The target was a DUF1934 domain-containing protein from Oscillospiraceae, and the binder was a 114-residue nanobody. The site comprised several target strands and adjoining loops, offering aromatic, aliphatic and basic side chains. Every structure and outcome here was computed, and none rests on a binding measurement.

Target sequence: MKEDYLIRIKGVQESEGEENEVELMTRGSFVQRGGSYYITYRETEATGYDGCTTTVKLDKAGTVSMLRFGPAPSQLVIEKGRRHICHYDTGHGAITMGIAADEIIADLSDRGGSLRFSYNLDINSSPFSKNTVNITVREA

Starting nanobody: QVQLVESGGGLVQAGGSLRLSCAASGSILSNYSTGWYRQAPGKQRELVAAIIENGIKIYADSVKGRFTLSRDNAKNTVYLQMNSLKPEDTAVYYCNVFRKEAYWGQGTQVTVSS

The two are predicted to dock like this:
């Protein structure tokens, strides 16, 4: 993986009236292929996913996919107008998460740009959190 | 249901090479993210290499430049060419395919002797 881009990821999670914020600035890759954009970076201990590689994809229809490669692969699909199911392996069993997109705002080109998306997360059909992710990508 | 059959593991001397194969049935591999994971005794399972849709390849830093992942869509098979093997590469290697759910092979043992 060529790490020619500086990638800033800011995540905000609202759960049970509390708000938690995490920010990562790291080097990674940014690729345009087949009308889709792929942002790939390594997670750190600060994000809670140390040792994982994450790919955020924006496709031609404006759907976002977050694919994470840790001890097992997982994927979140954030699509306006459709609830998606994600099976997440906790290492002690799998949980089922529902993902309902709220907002997706993209301004990406072959030089980078920004991607913002928000979604509601449920665990076993019980509401758990609202999440907002802001990603900026620029040549390093 | 996707079924995965791994082959190509075994005992090899350090500096040697092995080629792992993973043949899939019940689904077409090109529709999935696919790759290889490994787990050494007492360690957490880790990604070795993966192909995501559209052919983008991801490698662990520890194997970059030594291992090559490829996919033969006609044979519905994923390969891991492992060159310049080290004792630290000793592990059970698992084939994985993933699209919403993960499917795993039973694993194949790779043992690299010094």
């Amino acid at each position: 993986m060529k790490e020619d881009y500086l990638i800033r990821i800011k995540g905000v999670q609202e759960s049970e009236g509390e708000e938690n914020e995490v920010e990562l600035m790291t080097r990674g890759s940014f690729v345009q292929r087949g009308g889709s954009y792929y942002i790939t970076y390594r997670e750190t201990e600060a994000t809670g996913y140390d040792g994982c590689t994450t790919t955020v994809k924006l496709d031609k229809a404006g759907t976002v996919s977050m694919l994470r490669f840790g001890p097992a692969p997982s994927q979140l699909v954030i699509e306006k107008g459709r609830r998606h199911i994600c099976h997440y392996d906790t290492g002690h069993g799998a949980i089922t998460m529902g993902i309902a997109a709220d907002e997706i705002i993209a301004d990406l080109s072959d030089r980078g740009g920004s991607l913002r998306f928000s979604y509601n997360l449920d665990i076993n059909s019980s509401p758990f959190s609202k999440n907002t992710v802001n990603i900026t990508v620029r040549e390093a | 249901q996707v079924q995965l059959v791994e082959s190509g593991g075994g005992l090899v001397q350090a500096g040697g090479s092995l080629r792992l194969s993973c043949a899939a049935s019940g689904s077409i591999l090109s529709n999935y993210s696919t790759g290889w994971y490994r787990q050494a005794p007492g360690k957490q399972r880790e990604l070795v290499a993966a192909i995501i849709e559209n052919g983008i390849k991801i490698y662990a830093d520890s194997v970059k430049g030594r291992f090559t992942l490829s996919r033969d869509n006609a044979k519905n098979t994923v390969y891991l060419q492992m060159n310049s093997l080290k004792p630290e590469d000793t592990a059970v290697y698992y084939c994985n395919v993933f699209r919403k759910e993960a499917y795993w092979g039973q694993g194949t043992q790779v043992t690299v002797s010094s």

Residues are numbered sequentially along each chain, not by an antibody scheme. At the start, the nanobody's CDR2 lay across target R33, Y38, K57 and F69, while CDR3 and nearby framework residues met the target stretch from P71 to Q75. Each round mutated the best design so far, called the parent.

Round 1 introduced F98L in CDR3, and the design ranked higher. The phenylalanine had rested against target L67, P73, S74 and Q75, and leucine kept all but L67. Elsewhere, binder S33 reached target F69, while binder L47 lost that ring and Y37 lost target P71 and A72. The contacts alone did not explain the gain, although a smaller nonpolar side chain may fit more easily beside the proline. F98L was carried forward.

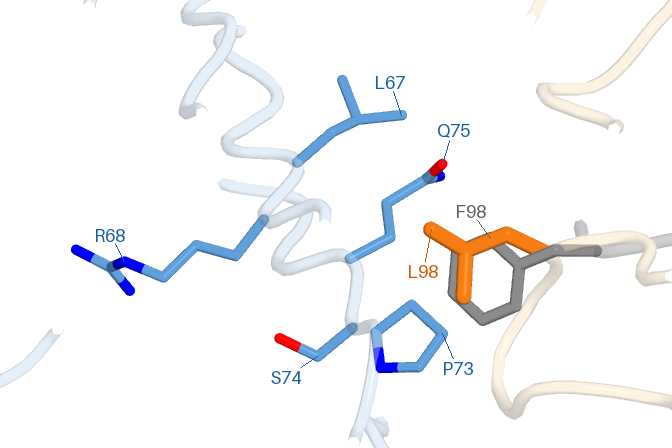
F98L beside target L67, R68, P73, S74 and Q75, with the old side chain in gray, the new one in orange and target residues in blue. Each close-up shows one of several predicted models, with close polar atoms joined by dashes; a bond that most other predictions lack is treated as absent in the text.

Round 2 combined S33G in CDR1 with I58F in CDR2 and ranked far lower. Both original residues had touched target F69, and I58 also met target T53. The variant could not be placed reliably on the target, so its contacts were unknown. A bulky ring may have crowded F69, or glycine may have loosened CDR1, but the effects could not be separated. The parent was retained.

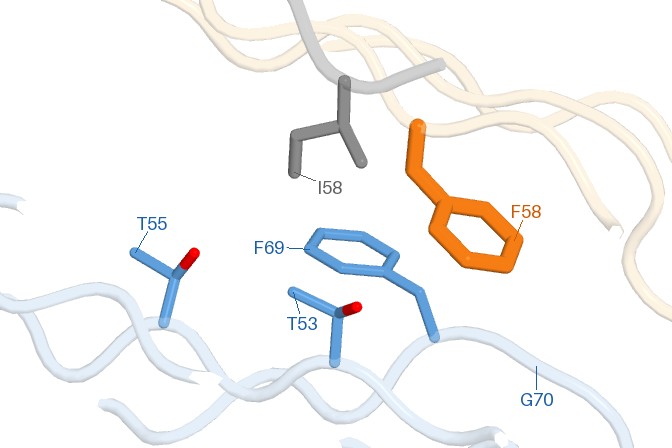
I58F with target T53, T55, F69 and G70.

In round 3, E53D in CDR2 and R99M in CDR3 increased predicted affinity. Aspartate, one methylene shorter than glutamate, preserved the hydrogen bond and packing with target Y38 and the salt bridge to target K57. Methionine, like the arginine before it, only grazed target Q75. Target F69 regained binder L47 and lost binder S33. With contacts so similar, the source of the improvement was unclear, and both mutations entered the parent.

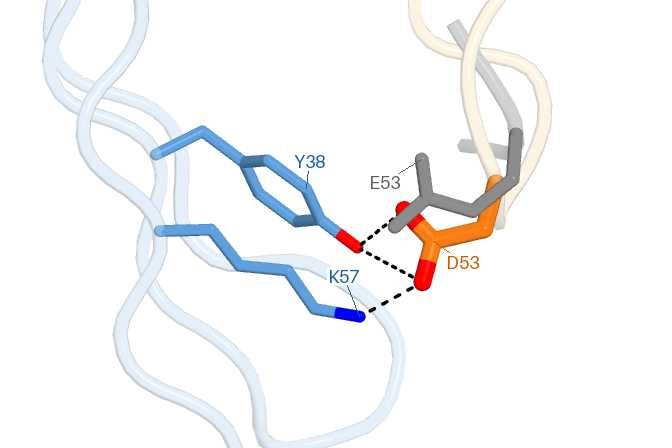
E53D with target Y38 and K57.

Round 4 paired S33A in CDR1 with E101R in CDR3, a combination predicted to stabilize the complex. Binder position 33 remained at the fringe of target L67 and F69, and position 101 lay against target H87 before and after. The backbone of binder G55 gained a hydrogen bond to target R33. Arginine reversed the charge at 101 and may suit the histidine ring better, but this round could not assign credit. Both mutations were kept.

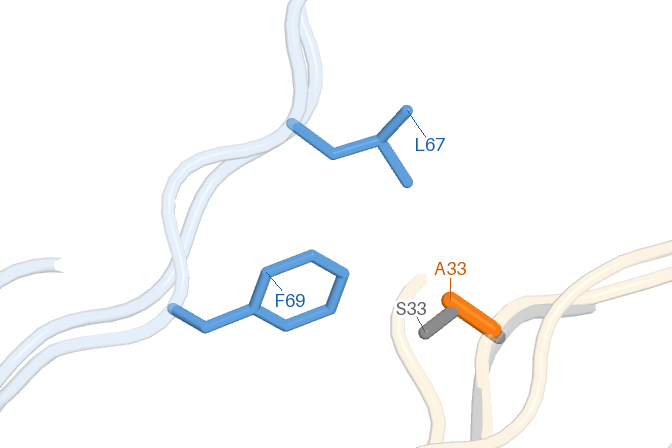
S33A with target L67 and F69.

With D53G alone in round 5, computed binding went down. Removing this CDR2 side chain eliminated the salt bridge to target K57 and the hydrogen bond and packing with target Y38. Binder I52 gained contact with target T55, and binder K64 was no longer near the like charge of target R42, but these changes did not compensate. The carboxylate, present in both glutamate and aspartate, therefore appeared to be an anchor, and D53 stayed.

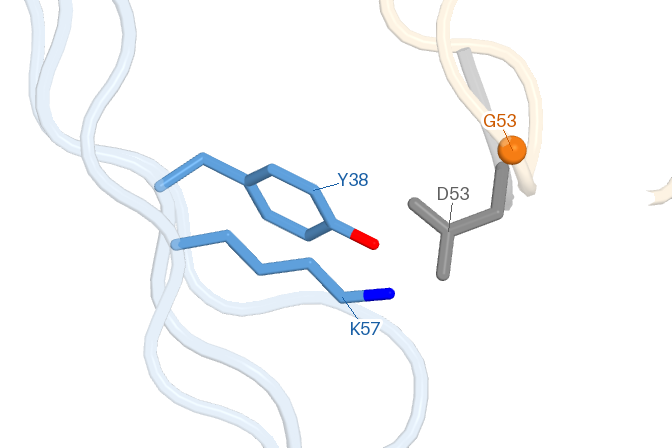
D53G with target Y38 and K57.

The CDR3 mutations of round 6, K100Y and R101K, were predicted to be tolerated, with little change in rank. Position 100 kept its backbone-to-backbone hydrogen bond with target H87, and the tyrosine added side-chain contact there. Lysine at 101 lay against H87 as arginine had, preserving a long, positive side chain. Binder A33 also settled against target F69. The added packing brought no net benefit, and the parent stood.

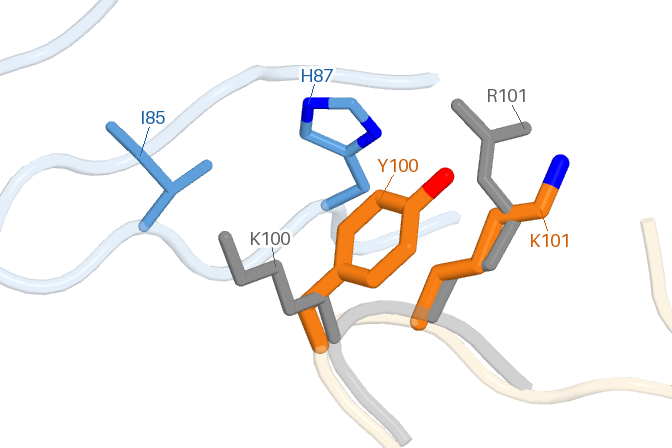
K100Y and R101K with target I85 and H87.

Round 7 tested N54G in CDR2 with K100S in CDR3 and left predicted affinity about the same. Glycine retained the backbone hydrogen bond to target R33 but gave up the asparagine's packing on that residue and its hydrogen bonds to the R33 backbone and target Y38. Binder I56 also lost R33, while A33 gained target F69. Serine at 100 kept the main-chain bond to target H87. Both positions thus seemed to depend more on backbone than on side chain. Neither mutation was adopted.

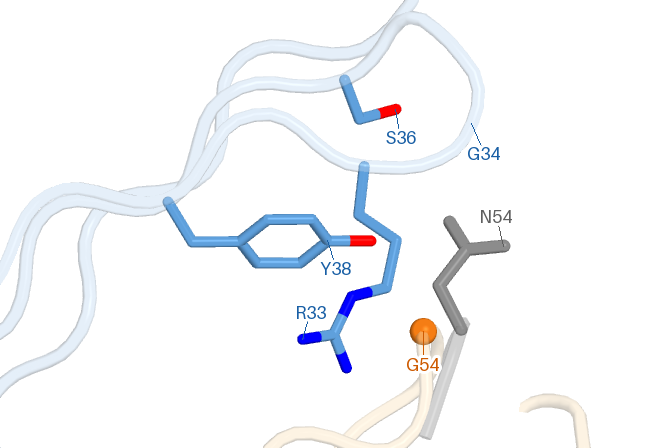
N54G with target R33, G34, S36 and Y38.

In round 8, N96A and R101H, both in CDR3, were predicted to be strongly damaging. Position 96 only brushed target P73 in either form, and histidine at 101 still met target H87. Binder A33 and Y37 gained packing, but CDR2 lost the hydrogen bonds from N54 to target Y38 and from G55 to target R33, along with the contact of I56 with R33. The local contacts did not account for so large a drop. N96 may support the shape of CDR3, or the shorter, mostly neutral histidine may replace arginine poorly. The pair was discarded.

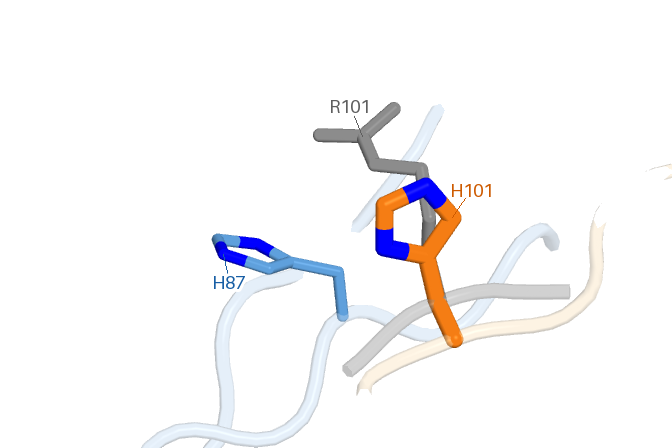
R101H with target H87.

Computed binding fell sharply in round 9, which placed N96D and L98R in CDR3. Aspartate lost the asparagine's faint contact with target P73. Arginine at 98 formed hydrogen bonds to the backbone of target R68 and S74, kept P73 and S74, and exchanged Q75 for F69, while binder Y37 reached target G70. Placing charges in this fairly nonpolar region may have cost more in lost hydration than the new bonds returned. Neither mutation could be blamed individually, and the parent remained.

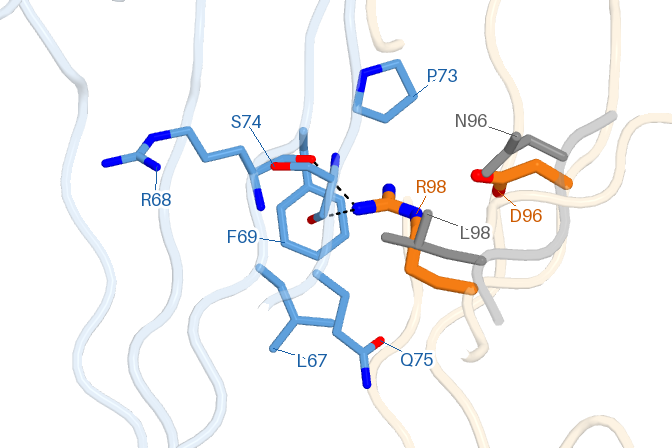
L98R and N96D with target L67, R68, F69, P73, S74 and Q75.

Round 10 made L98F and M99K in CDR3, and the variant ranked lower. Phenylalanine kept the leucine's contacts with target P73, S74 and Q75 and extended to C86, whereas lysine lost the methionine's marginal contact with Q75. The result agreed with the preference for leucine in round 1, although M99K may have contributed. Both were dropped.

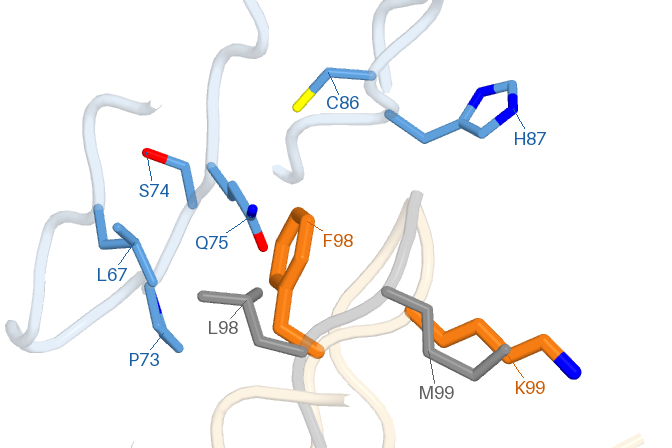
L98F and M99K with target L67, P73, S74, Q75, C86 and H87.

Binder K57R, in CDR2, made essentially no difference to computed binding in round 11. The lysine had only skimmed target M1, and arginine made no persistent contact. A conservative exchange at the edge of the interface presumably had little to alter, and the parent was unchanged.

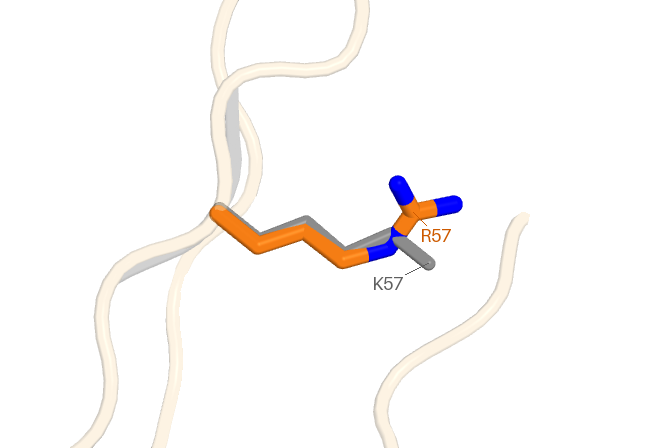
Binder K57R, with no target residue close enough to be drawn.

Round 12 brought A33F in CDR1 together with R101S in CDR3, and predicted affinity decreased. Where alanine had lightly touched target L67 and F69, phenylalanine pressed against L67 and Q75. Serine largely lost the arginine's contact with target H87, and binder K64 gained a hydrogen bond to the backbone of target M1. The ring may have been too large, or its packing may have failed to offset the shortened side chain at 101. The variant was set aside.

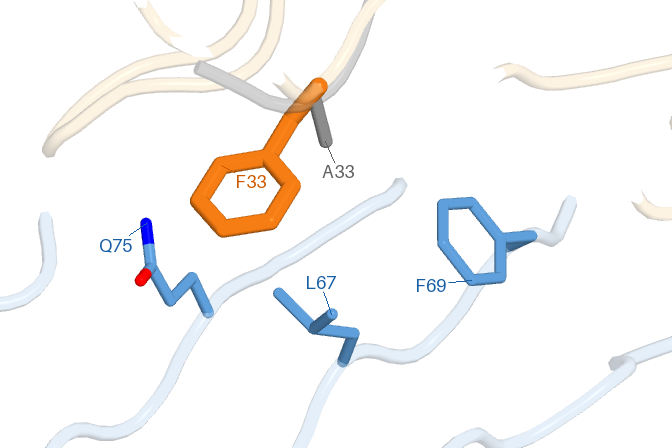
A33F with target L67, F69 and Q75.

The CDR3 reversions L98F and R101E in round 13 were predicted to destabilize the complex greatly. Phenylalanine met target P73, S74 and Q75 just as leucine had, but glutamate made only glancing contact with target H87. The loss exceeded that of round 10, which also contained L98F, suggesting that an acid at 101 carried a cost of its own. The parent kept L98 and R101.

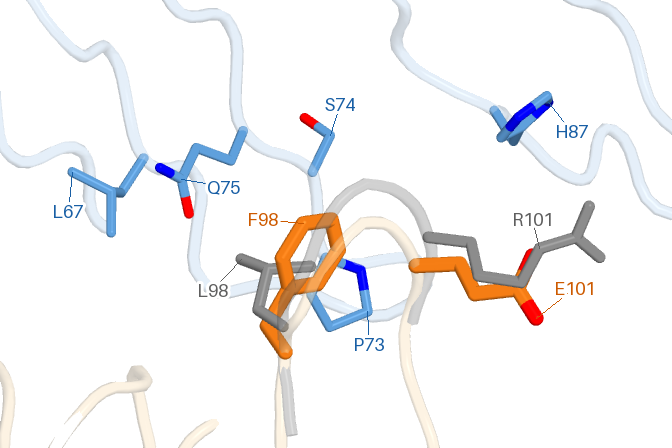
L98F and R101E with target L67, P73, S74, Q75 and H87.

Round 14 changed only R101N in CDR3, and computed binding went down. Asparagine still contacted target H87 and binder A33 gained target F69, but the hydrogen bond from binder G55 to target R33 disappeared. Contact with H87 was evidently insufficient by itself. Length or positive charge probably mattered, since lysine had been tolerated while variants with histidine, serine, glutamate or asparagine all ranked lower. R101 was retained.

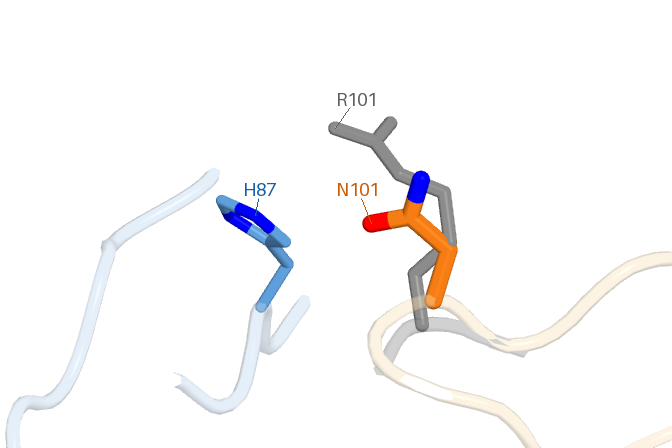
R101N with target H87.

In round 15, the CDR2 mutation I56D ranked about level with the parent. Isoleucine had covered target V31, R33 and Y38, and aspartate traded this packing for a salt bridge to R33. Binder N54 and G55 lost their respective hydrogen bonds to target Y38 and R33, although N54 now leaned on Y38. Binder A33 and L98 gained target F69, and L98 lost target Q75. The gains and losses appeared to cancel, and I56D was not adopted.

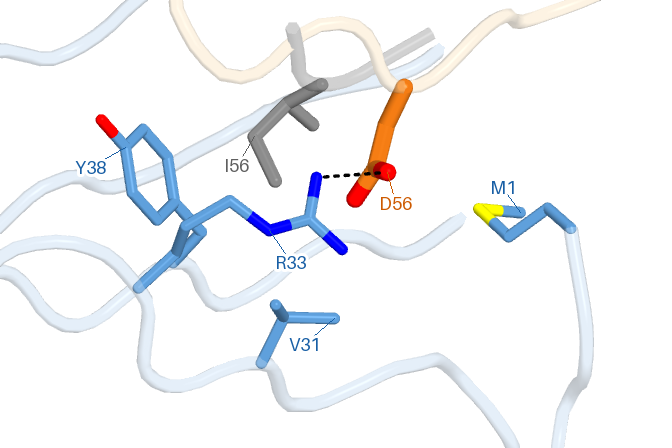
I56D with target M1, V31, R33 and Y38.

The best design overall was that of round 4, carrying S33A, E53D, F98L, R99M and E101R. It ranked far higher than the start, and its interface was predicted with confidence.

Final nanobody: QVQLVESGGGLVQAGGSLRLSCAASGSILSNYATGWYRQAPGKQRELVAAIIDNGIKIYADSVKGRFTLSRDNAKNTVYLQMNSLKPEDTAVYYCNVLMKRAYWGQGTQVTVSS

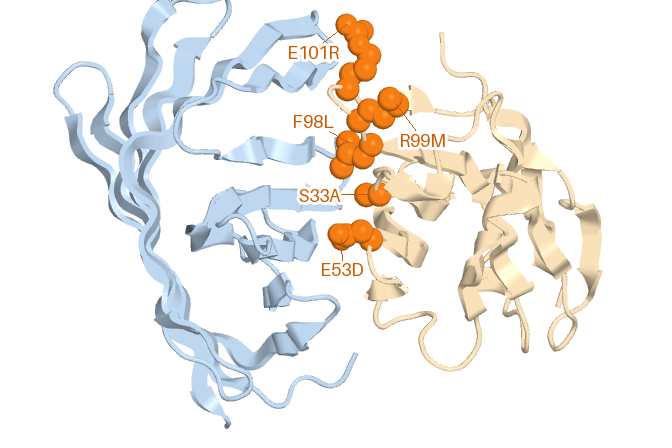
The final complex, with the target in pale blue, the binder in pale orange and side chains that differ from the start as orange spheres.

The predictions favored a binder with an acidic residue at position 53 to engage target Y38 and K57, leucine rather than phenylalanine at 98 beside target P73 to Q75, and a long, basic side chain at 101 against target H87. Binder L47, A50, I52 and I58 provided nonpolar cover for target F69, and Y37 and W104 did so for target P73, while binder D61 paired with target R42. Of these supporting residues, only I58 was varied. Binder positions 54 and 100 offered backbone hydrogen bonds and accepted other side chains, and 56 accepted either nonpolar packing or a salt bridge with target R33.

The predictions disfavored glycine at binder position 53 and short or acidic residues at 101. With less certainty, because these were tested only in pairs, they also argued against replacing N96, placing arginine at 98, glycine or phenylalanine at 33, and phenylalanine at 58.